# Side-chain replacements in a nanobody designed against a DUF2849 protein

The target is a DUF2849 domain-containing protein from Pseudomonadota.

Target sequence: MTSPLQRKLKISGPTVVTANRLADGISVWLTATGGWSETIAQAAVGTTSDEVLRLLDIAHADEITAVGAYPAPAVLAADGTPQPANLRERIRVTGPTISLPGAA

Starting nanobody, numbered sequentially along the chain: QVQLQESGGGLVQAGGSLRLSCTVSGRISSSLNLGWFRQAAGKGREFVAAMSWSVDITYHTDSVKGRFTISKDSAKNTMYLQMNSLKPEDTAVYYCAHALFWVSGWAPEDVDNWGQGTQVTVSS

Folding the sequences together gives this model.
């Protein structure tokens, strides 16, 4: 990084920060209090690039708990509840449990 | 940093109406998540309603749905709570609240800045 340029993040709308919990590898979502939830419904939602960058900074400060944090597109239901906005993020919410491939 | 000042509280008869205002000052971003909580004597702060100024979402708790309406006047940096068909159970200190991020199901722990509160008293 060569200059004091501000970080820029392009977002397409409501955005949540998601990662994988280090202890067991499951998908988690960053909450407004700086914790991690196993449900996207509890995620903090950023609606501007500055808000999402702040969420990312919070997540990256806690990489011992959850790794690989990234901004994921979300849509808000009528009651304001965040939901996955694309197939990749839906799979993270509804994908197989950690026991699926090890059922044998 | 965002600063919040409530006004418009007072004494009103049951069935009456009241309009609360929350004026926002300080470092105002283009995206504000603002809401109302209330606290009755001896109880915790209870979510009433919230809105996002950036994505045009509003939400009201079930007990006030249809009676209370949250709204804004962006030119005045002011959020309102129009309270109609007031009941004695609505008696409380009403707080304006600001959250850095939108969340589903606002709890007091999600709030980053509070106003000082304004008393609403509904008599029978």
């Amino acid at each position: 990084m060569t200059s004091p340029l501000q970080r820029k993040l392009k977002i397409s709308g409501p955005t949540v920060v998601t990662a994988n919990r280090l202890a067991d590898g499951i998908s988690v979502w960053l909450t407004a209090t700086g914790g991690w939830s196993e449900t996207i419904a509890q995620a903090a939602v950023g609606t501007t690039s500055d808000e999402v960058l702040r969420l990312l900074d919070i997540a990256h400060a806690d990489e011992i708990t959850a790794v690989g944090a990234y901004p994921a597109p979300a849509v808000l239901a009528a009651d304001g509840t965040p939901q996955p906005a694309n197939l990749r993020e839906r799979i993270r919410v509804t994908g197989p449990t950690i026991s699926l491939p090890g059922a044998a | 940093q965002v600063q919040l000042q409530e006004s418009g509280g007072g004494l009103v008869q049951a069935g009456g109406s009241l309009r609360l205002s929350c004026t926002v000052s300080g470092r105002i971003s283009s995206s504000l998540n603002l809401g109302w909580f209330r606290q009755a004597a001896g109880k915790g702060r209870e979510f009433v309603a919230a809105m996002s100024w950036s994505v045009d979402i509003t939400y009201h708790t079930d007990s006030v749905k249809g009676r209370f309406t949250i709204s804004k006047d962006s030119a005045k940096n002011t959020m309102y709570l129009q309270m109609n068909s007031l009941k004695p159970e609505d008696t409380a200190v009403y707080y304006c609240a600001h959250a850095l991020f939108w969340v589903s199901g606002w709890a007091p722990e999600d709030v980053d800045n509070w106003g000082q509160g304004t008393q609403v008293t509904v008599s029978s």

Nothing here has been assayed; every structure and every effect on binding is a model's prediction.

## Trial 1

Here's what S31Y, V55W and S104Q do to this binder: they sharply lower predicted affinity. The comparison is always with the reference, the best design so far, which is at first the starting nanobody.

In the reference, S31 of CDR1 hydrogen-bonds to target E51, V55 of CDR2 rests against target T47, and S104 of CDR3 hydrogen-bonds to target T81. The variant has no reliable bound structure. All three replacements add bulk, so crowding is plausible, but none can be singled out.

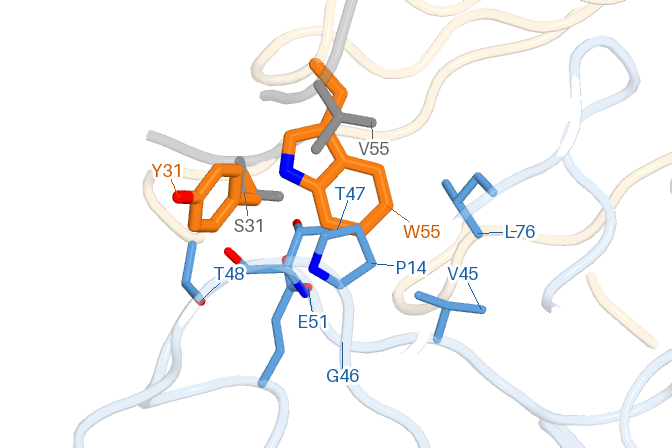
V55W and S31Y overlaid on the reference pose near target T47, E51 and L76, with old side chains gray, new ones orange and target residues blue. In every panel, a dashed line is a polar contact in that particular model; the text counts only contacts that most of the models share.

## Trial 2

The binder bearing I57V and S104P is predicted to stick about as well as the reference, which stays in place. Valine at CDR2 position 57 still meets target L76. Proline at 104 gives up the hydrogen bond to target T81 but lies against T81 and P82, suggesting that a compact nonpolar side chain can stand in for the serine.

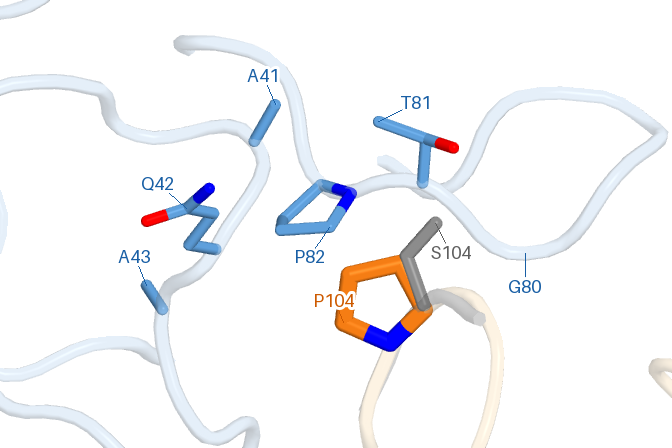
S104P beside target T81 and P82.

## Trial 3

Predicted affinity after S31A and F101D is greatly reduced, and no convincing complex forms. The binder's F101, in CDR3, normally nestles against target A44 and the helix residues E51, R54, L55 and I58. Aspartate would put a negative charge beside these nonpolar side chains and the acidic E51. Alanine at 31 also removes a hydrogen bond to E51, so both replacements may contribute.

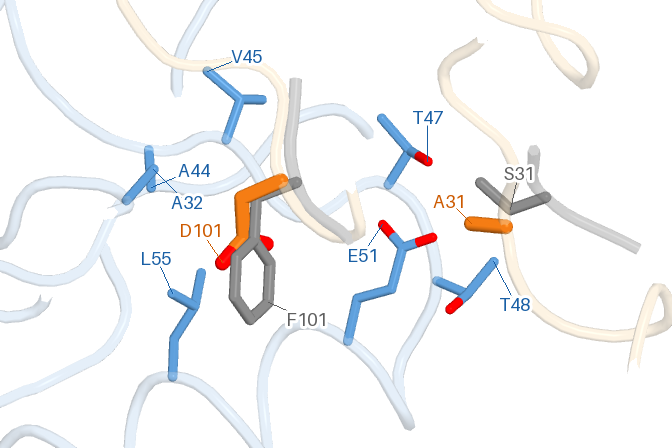
F101D and S31A overlaid on the reference pose near target A44, E51 and L55.

## Trial 4

As for S54Y, Y59W and V103P, the binder ends up binding far worse in the model, with no dependable pose. In CDR2, S54 had hydrogen-bonded to target T47 and Y59 had leaned on target D79; in CDR3, V103 only grazed target A32, A43 and A44. Larger rings may fit poorly against these target loops, or proline may distort CDR3.

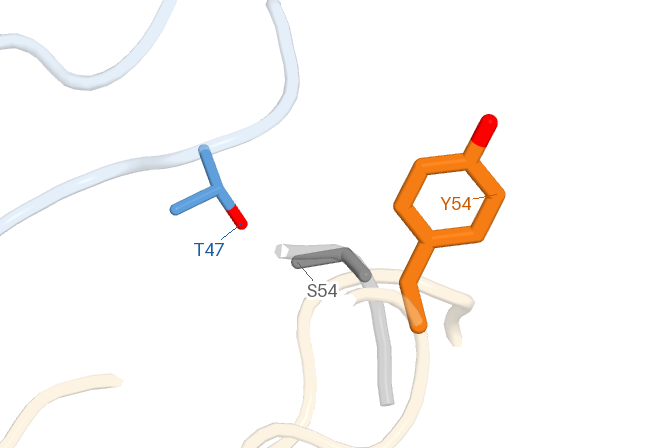
S54Y overlaid on the reference pose beside target T47.

## Trial 5

Under T58S, Y59L and F101H, the interface is expected to become much weaker. The binder's T58 only brushed target A78, while Y59 lay against target D79. With no credible pose, the new contacts are unknown. Histidine keeps a ring at 101, but a smaller, more polar one, probably a poor partner for target L55 and I58.

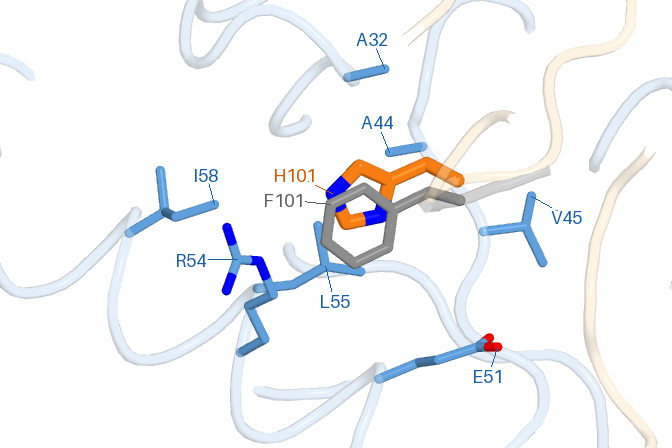
F101H overlaid on the reference pose near target E51, R54, L55 and I58.

## Trial 6

Relative to the reference, L100H, W102F and S104N seem to strongly disfavor complex formation, and the model cannot place the binder reliably. Its L100 had only skimmed target E51 and R54, and S104 had bonded to target T81.

The binder's W102, in CDR3, has more to lose. It forms a backbone-to-backbone hydrogen bond with target V45, lies against V45 and G80, and hydrogen-bonds to the G80 backbone. Phenylalanine lacks the indole NH that presumably makes this last bond, although the other replacements may also matter.

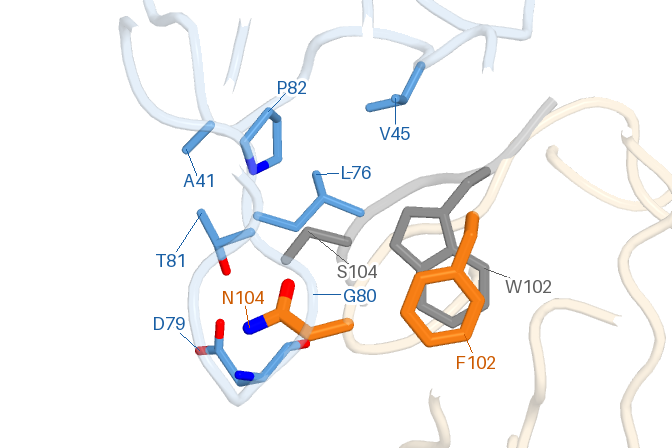
S104N and W102F overlaid on the reference pose near target V45, G80 and T81.

## Trial 7

Here's what Y59P and E109D do: they raise predicted affinity, and the variant becomes the reference. The binder's P59 meets target D79 as tyrosine did, and D109 in CDR3 stays at the fringe of target T33. The binder's V55 gains a contact with target L76. Proline restricts the backbone and may settle CDR2 against the target, though the two replacements are not tested separately.

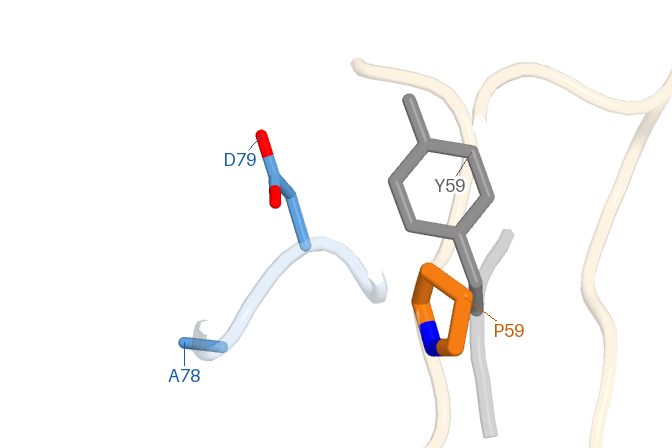
Y59P beside target A78 and D79.

## Trial 8

The binder bearing S29D and W102F is predicted to stick far worse than the reference, with no trustworthy pose. In CDR1, S29 had been just within reach of target E51, which could repel an aspartate. The binder's W102, which in this reference also touches target L76, again loses its indole. Two large losses now share W102F, strengthening the suspicion that tryptophan matters.

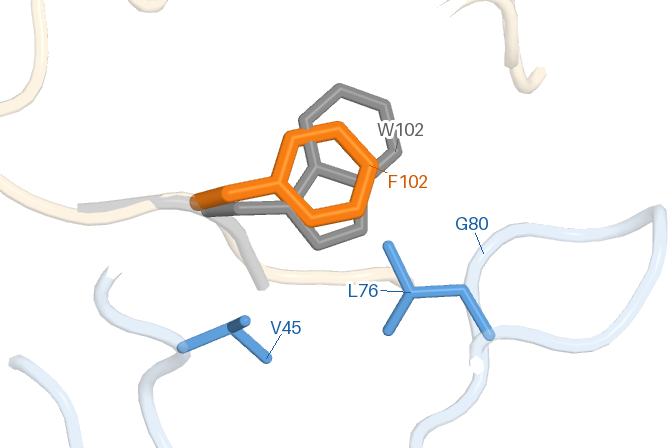
W102F near target V45, L76 and G80.

## Trial 9

Predicted affinity after S31N, L100F and S104A is improved, and all three are carried forward. The binder's N31 hydrogen-bonds to both target T47 and E51, where serine reached only E51. F100 lies against target R54, a contact leucine did not sustain; aromatic rings often pair well with arginine.

The binder's A104 still rests on target T81 without a hydrogen bond, echoing trial 2, and its I57 gains a contact with target G80. How the benefit divides among the replacements is unknown.

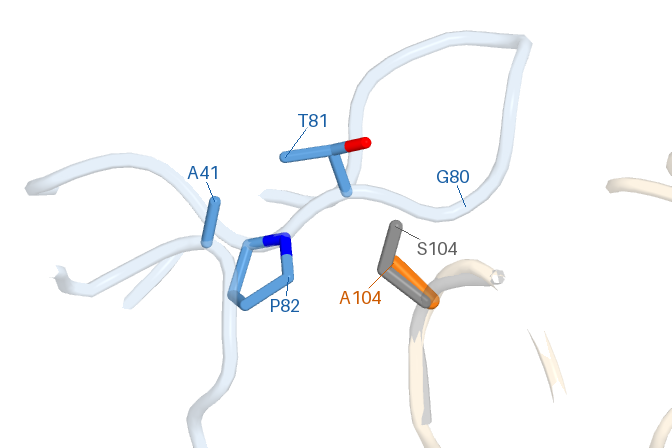
S104A beside target G80 and T81.

## Trial 10

As for V55L and W106P, the binder ends up with far weaker predicted binding and no reliable placement. Its V55 had rested on target L76, a reasonable partner for leucine too, and W106 in CDR3 had no persistent target contact. The contacts do not explain the loss; exchanging tryptophan for proline may alter the loop's shape.

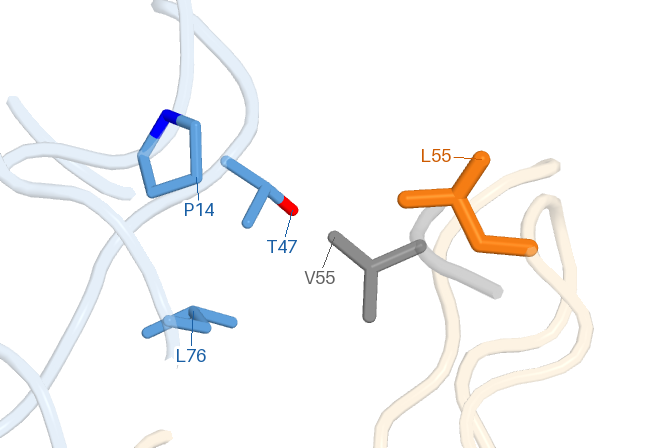
V55L overlaid on the reference pose near target P14, T47 and L76.

## Trial 11

Under P59Y and F100R, the modelled interface becomes much weaker. The binder's restored Y59 still meets target D79, but its V55 and W102 both lose touch with target L76, consistent with proline having helped to position CDR2. R100 gives up the contact with target R54 and only grazes E51. Repulsion between the two arginines may contribute.

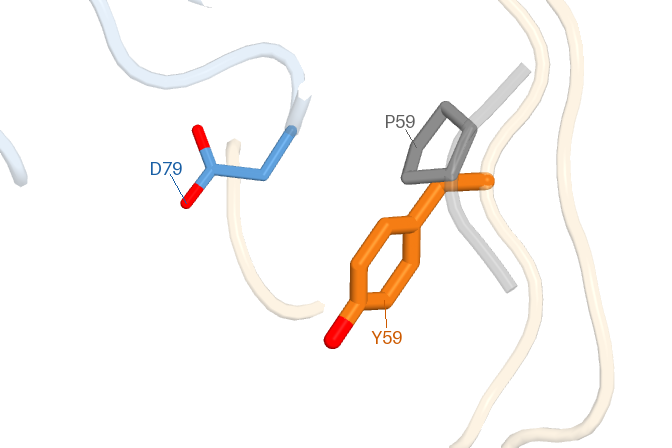
P59Y beside target D79.

## Trial 12

Relative to the reference, S54G, W102L and V103Y seem to strongly disfavor the complex, leaving no convincing pose. Glycine removes the hydroxyl available to target T47, and leucine cannot offer target G80 a side-chain hydrogen bond. Tyrosine adds bulk where valine only skirted target A32, A43 and A44. Any of these could be costly.

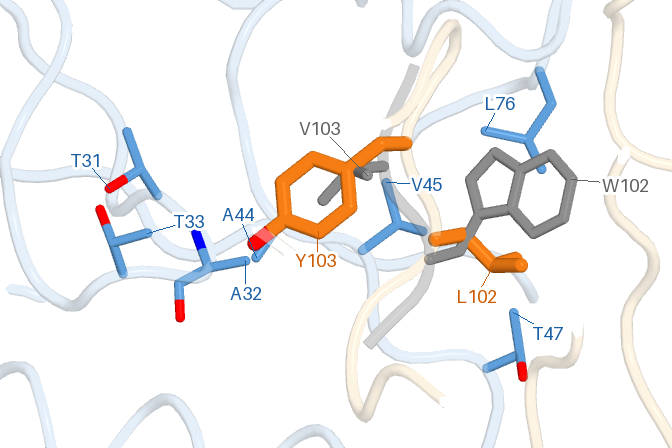
W102L and V103Y overlaid on the reference pose near target A32, A44, V45 and L76.

## Trial 13

Here's what S54D and F101M do: they greatly lower predicted affinity. The binder's D54 keeps the hydrogen bond to target T47, though it adds a charge. M101 still reaches target E51, R54 and L55 but misses A44 and I58, and the binder's I57 loses target G80. Being hydrophobic may not be enough at 101: a flexible chain covers less of this patch than the phenyl ring.

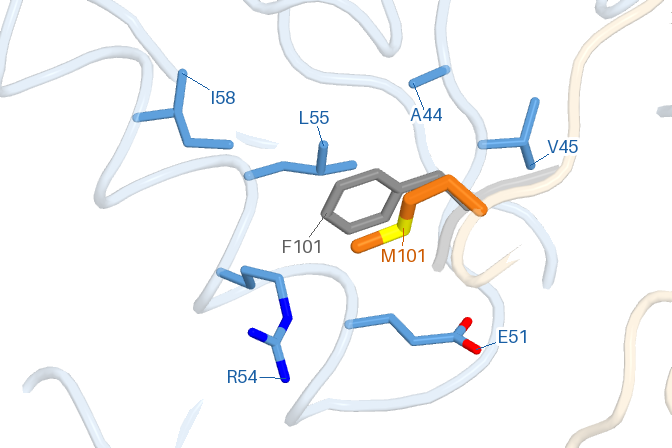
F101M near target A44, E51, R54, L55 and I58.

## Trial 14

The binder bearing S30D and S54Y is expected to stick worse than the reference. In CDR1, D30 loses serine's faint contact with target T48. The binder's Y54 lies against T48 but makes no hydrogen bond to target T47. Tyrosine can therefore be accommodated, but its new contact may not repay the lost bond.

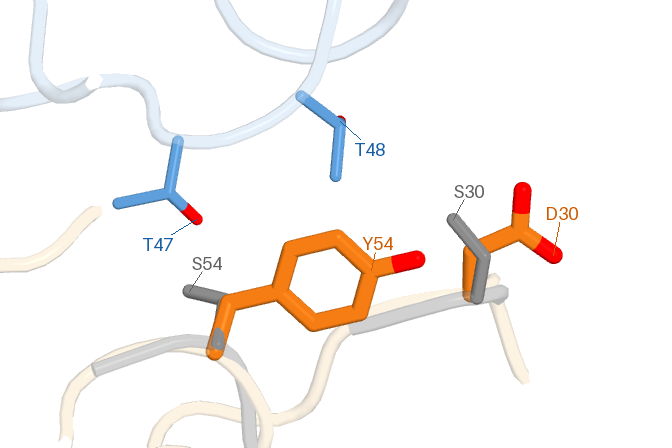
S54Y and S30D near target T47 and T48.

## Trial 15

Predicted affinity after V55L, A99L and W106P is improved, and this variant becomes the reference. The binder's L55 spans target T47 and L76, where valine reached only L76. Its N33, in CDR1, gains a hydrogen bond to target E51, and A104 adds a contact with target G80. Meanwhile, binder I57 loses target G80 and W102 loses target L76.

This variant differs from that of trial 10 only by A99L, so that replacement reverses the predicted outcome in this background. Yet neither L99 nor P106 touches the target consistently. The larger leucine may support CDR3 from within, perhaps making up for the missing tryptophan.

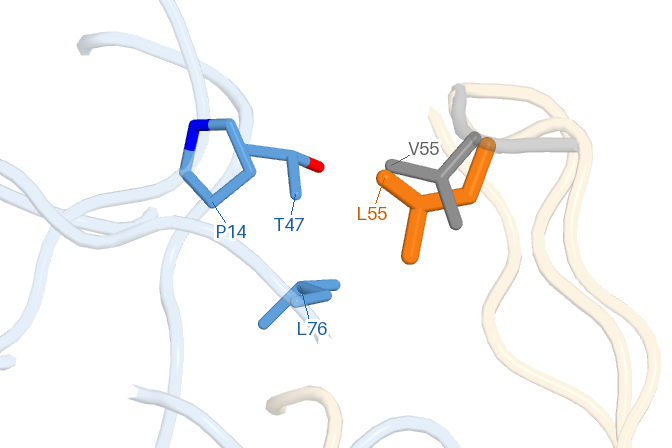
V55L near target P14, T47 and L76.

## Trial 16

As for S54Y and W102L, the binder ends up binding far worse by prediction, with no dependable complex. Its hydrogen bonds to target T47 and G80 are both at stake. S54Y retained a pose in trial 14, which points toward the loss of tryptophan, although the backgrounds differ.

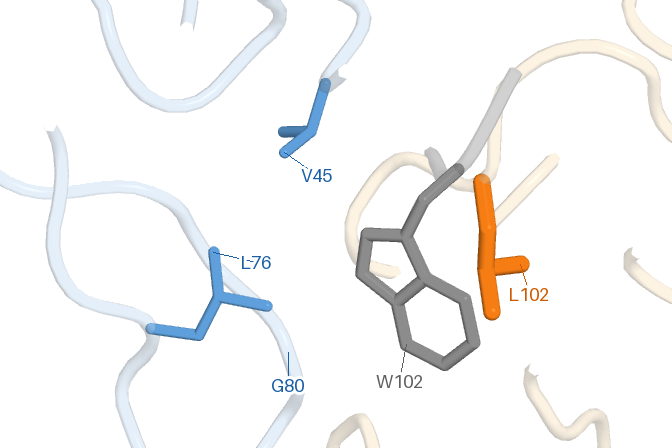
W102L overlaid on the reference pose near target V45, L76 and G80.

## Trial 17

Under L55F, W102M and D109Y, the interface is predicted to become much weaker, and the pose is uncertain. Phenylalanine may be too bulky for leucine's place against target T47 and L76, while tyrosine enlarges a residue that only brushed target T33. Methionine at 102 supplies neither a broad ring nor a hydrogen-bond donor for target G80.

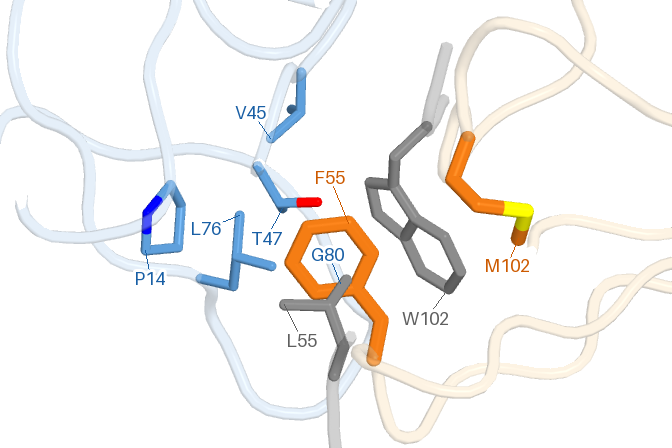
W102M and L55F near target V45, T47, L76 and G80.

## Trial 18

Relative to the reference, N33E and S54K seem to strongly disfavor complex formation, and no credible pose emerges. The binder's N33 had hydrogen-bonded to target E51, so glutamate probably sets like charges together. Lysine is much longer than the serine that bonded to target T47 and may not reproduce that geometry.

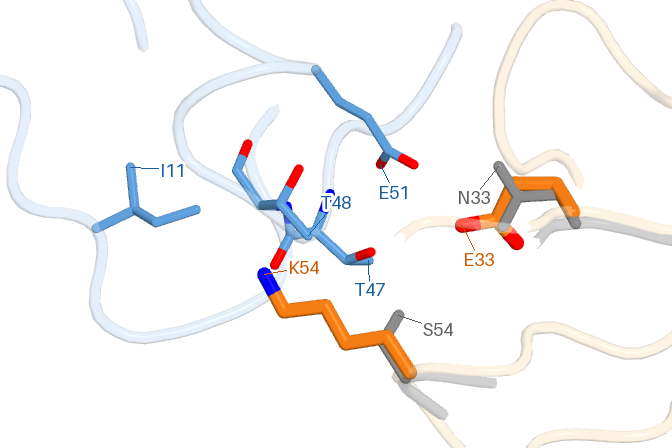
S54K and N33E overlaid on the reference pose near target T47, T48 and E51.

## What this target wants from a binder

The best design comes from trial 15 and carries S31N, V55L, Y59P, A99L, L100F, S104A, W106P and E109D. Its predicted binding is far better than the starting nanobody's, and its interface is modelled with confidence.

Final sequence: QVQLQESGGGLVQAGGSLRLSCTVSGRISSNLNLGWFRQAAGKGREFVAAMSWSLDITPHTDSVKGRFTISKDSAKNTMYLQMNSLKPEDTAVYYCAHLFFWVAGPAPDDVDNWGQGTQVTVSS

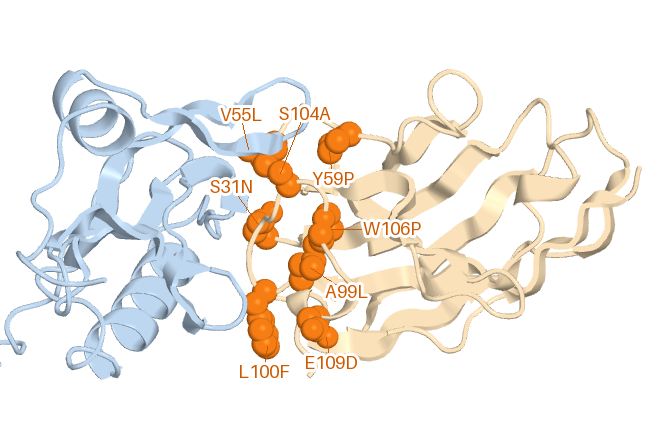
The final complex, with the target pale blue, the binder pale orange and side chains that differ from the start as orange spheres.

The predictions favor an aromatic core in CDR3. Binder F101 covers target A44 and the helix face from E51 to I58, F100 lies against R54, and W102 hydrogen-bonds to the backbones of V45 and G80. Every variant replacing F101 or W102 fares far worse, though each carries other changes too.

Around that core, they favor small, neutral hydrogen-bonding side chains facing target T47 and E51: asparagine at binder positions 31 and 33, and serine at 54. Aliphatic side chains at 55 and 57 suit target L76, proline at 59 suits the loop at D79, and alanine suffices at 104 against G80 and T81. Leucine at 99 is favored when L55 and P106 are present, despite making no lasting target contact.

The predictions argue against acidic side chains near target E51, arginine beside target R54, bulky rings at binder positions 54 and 55, and giving up either ring at 101 or 102. Because the replacements come in groups, most of these preferences remain inferences.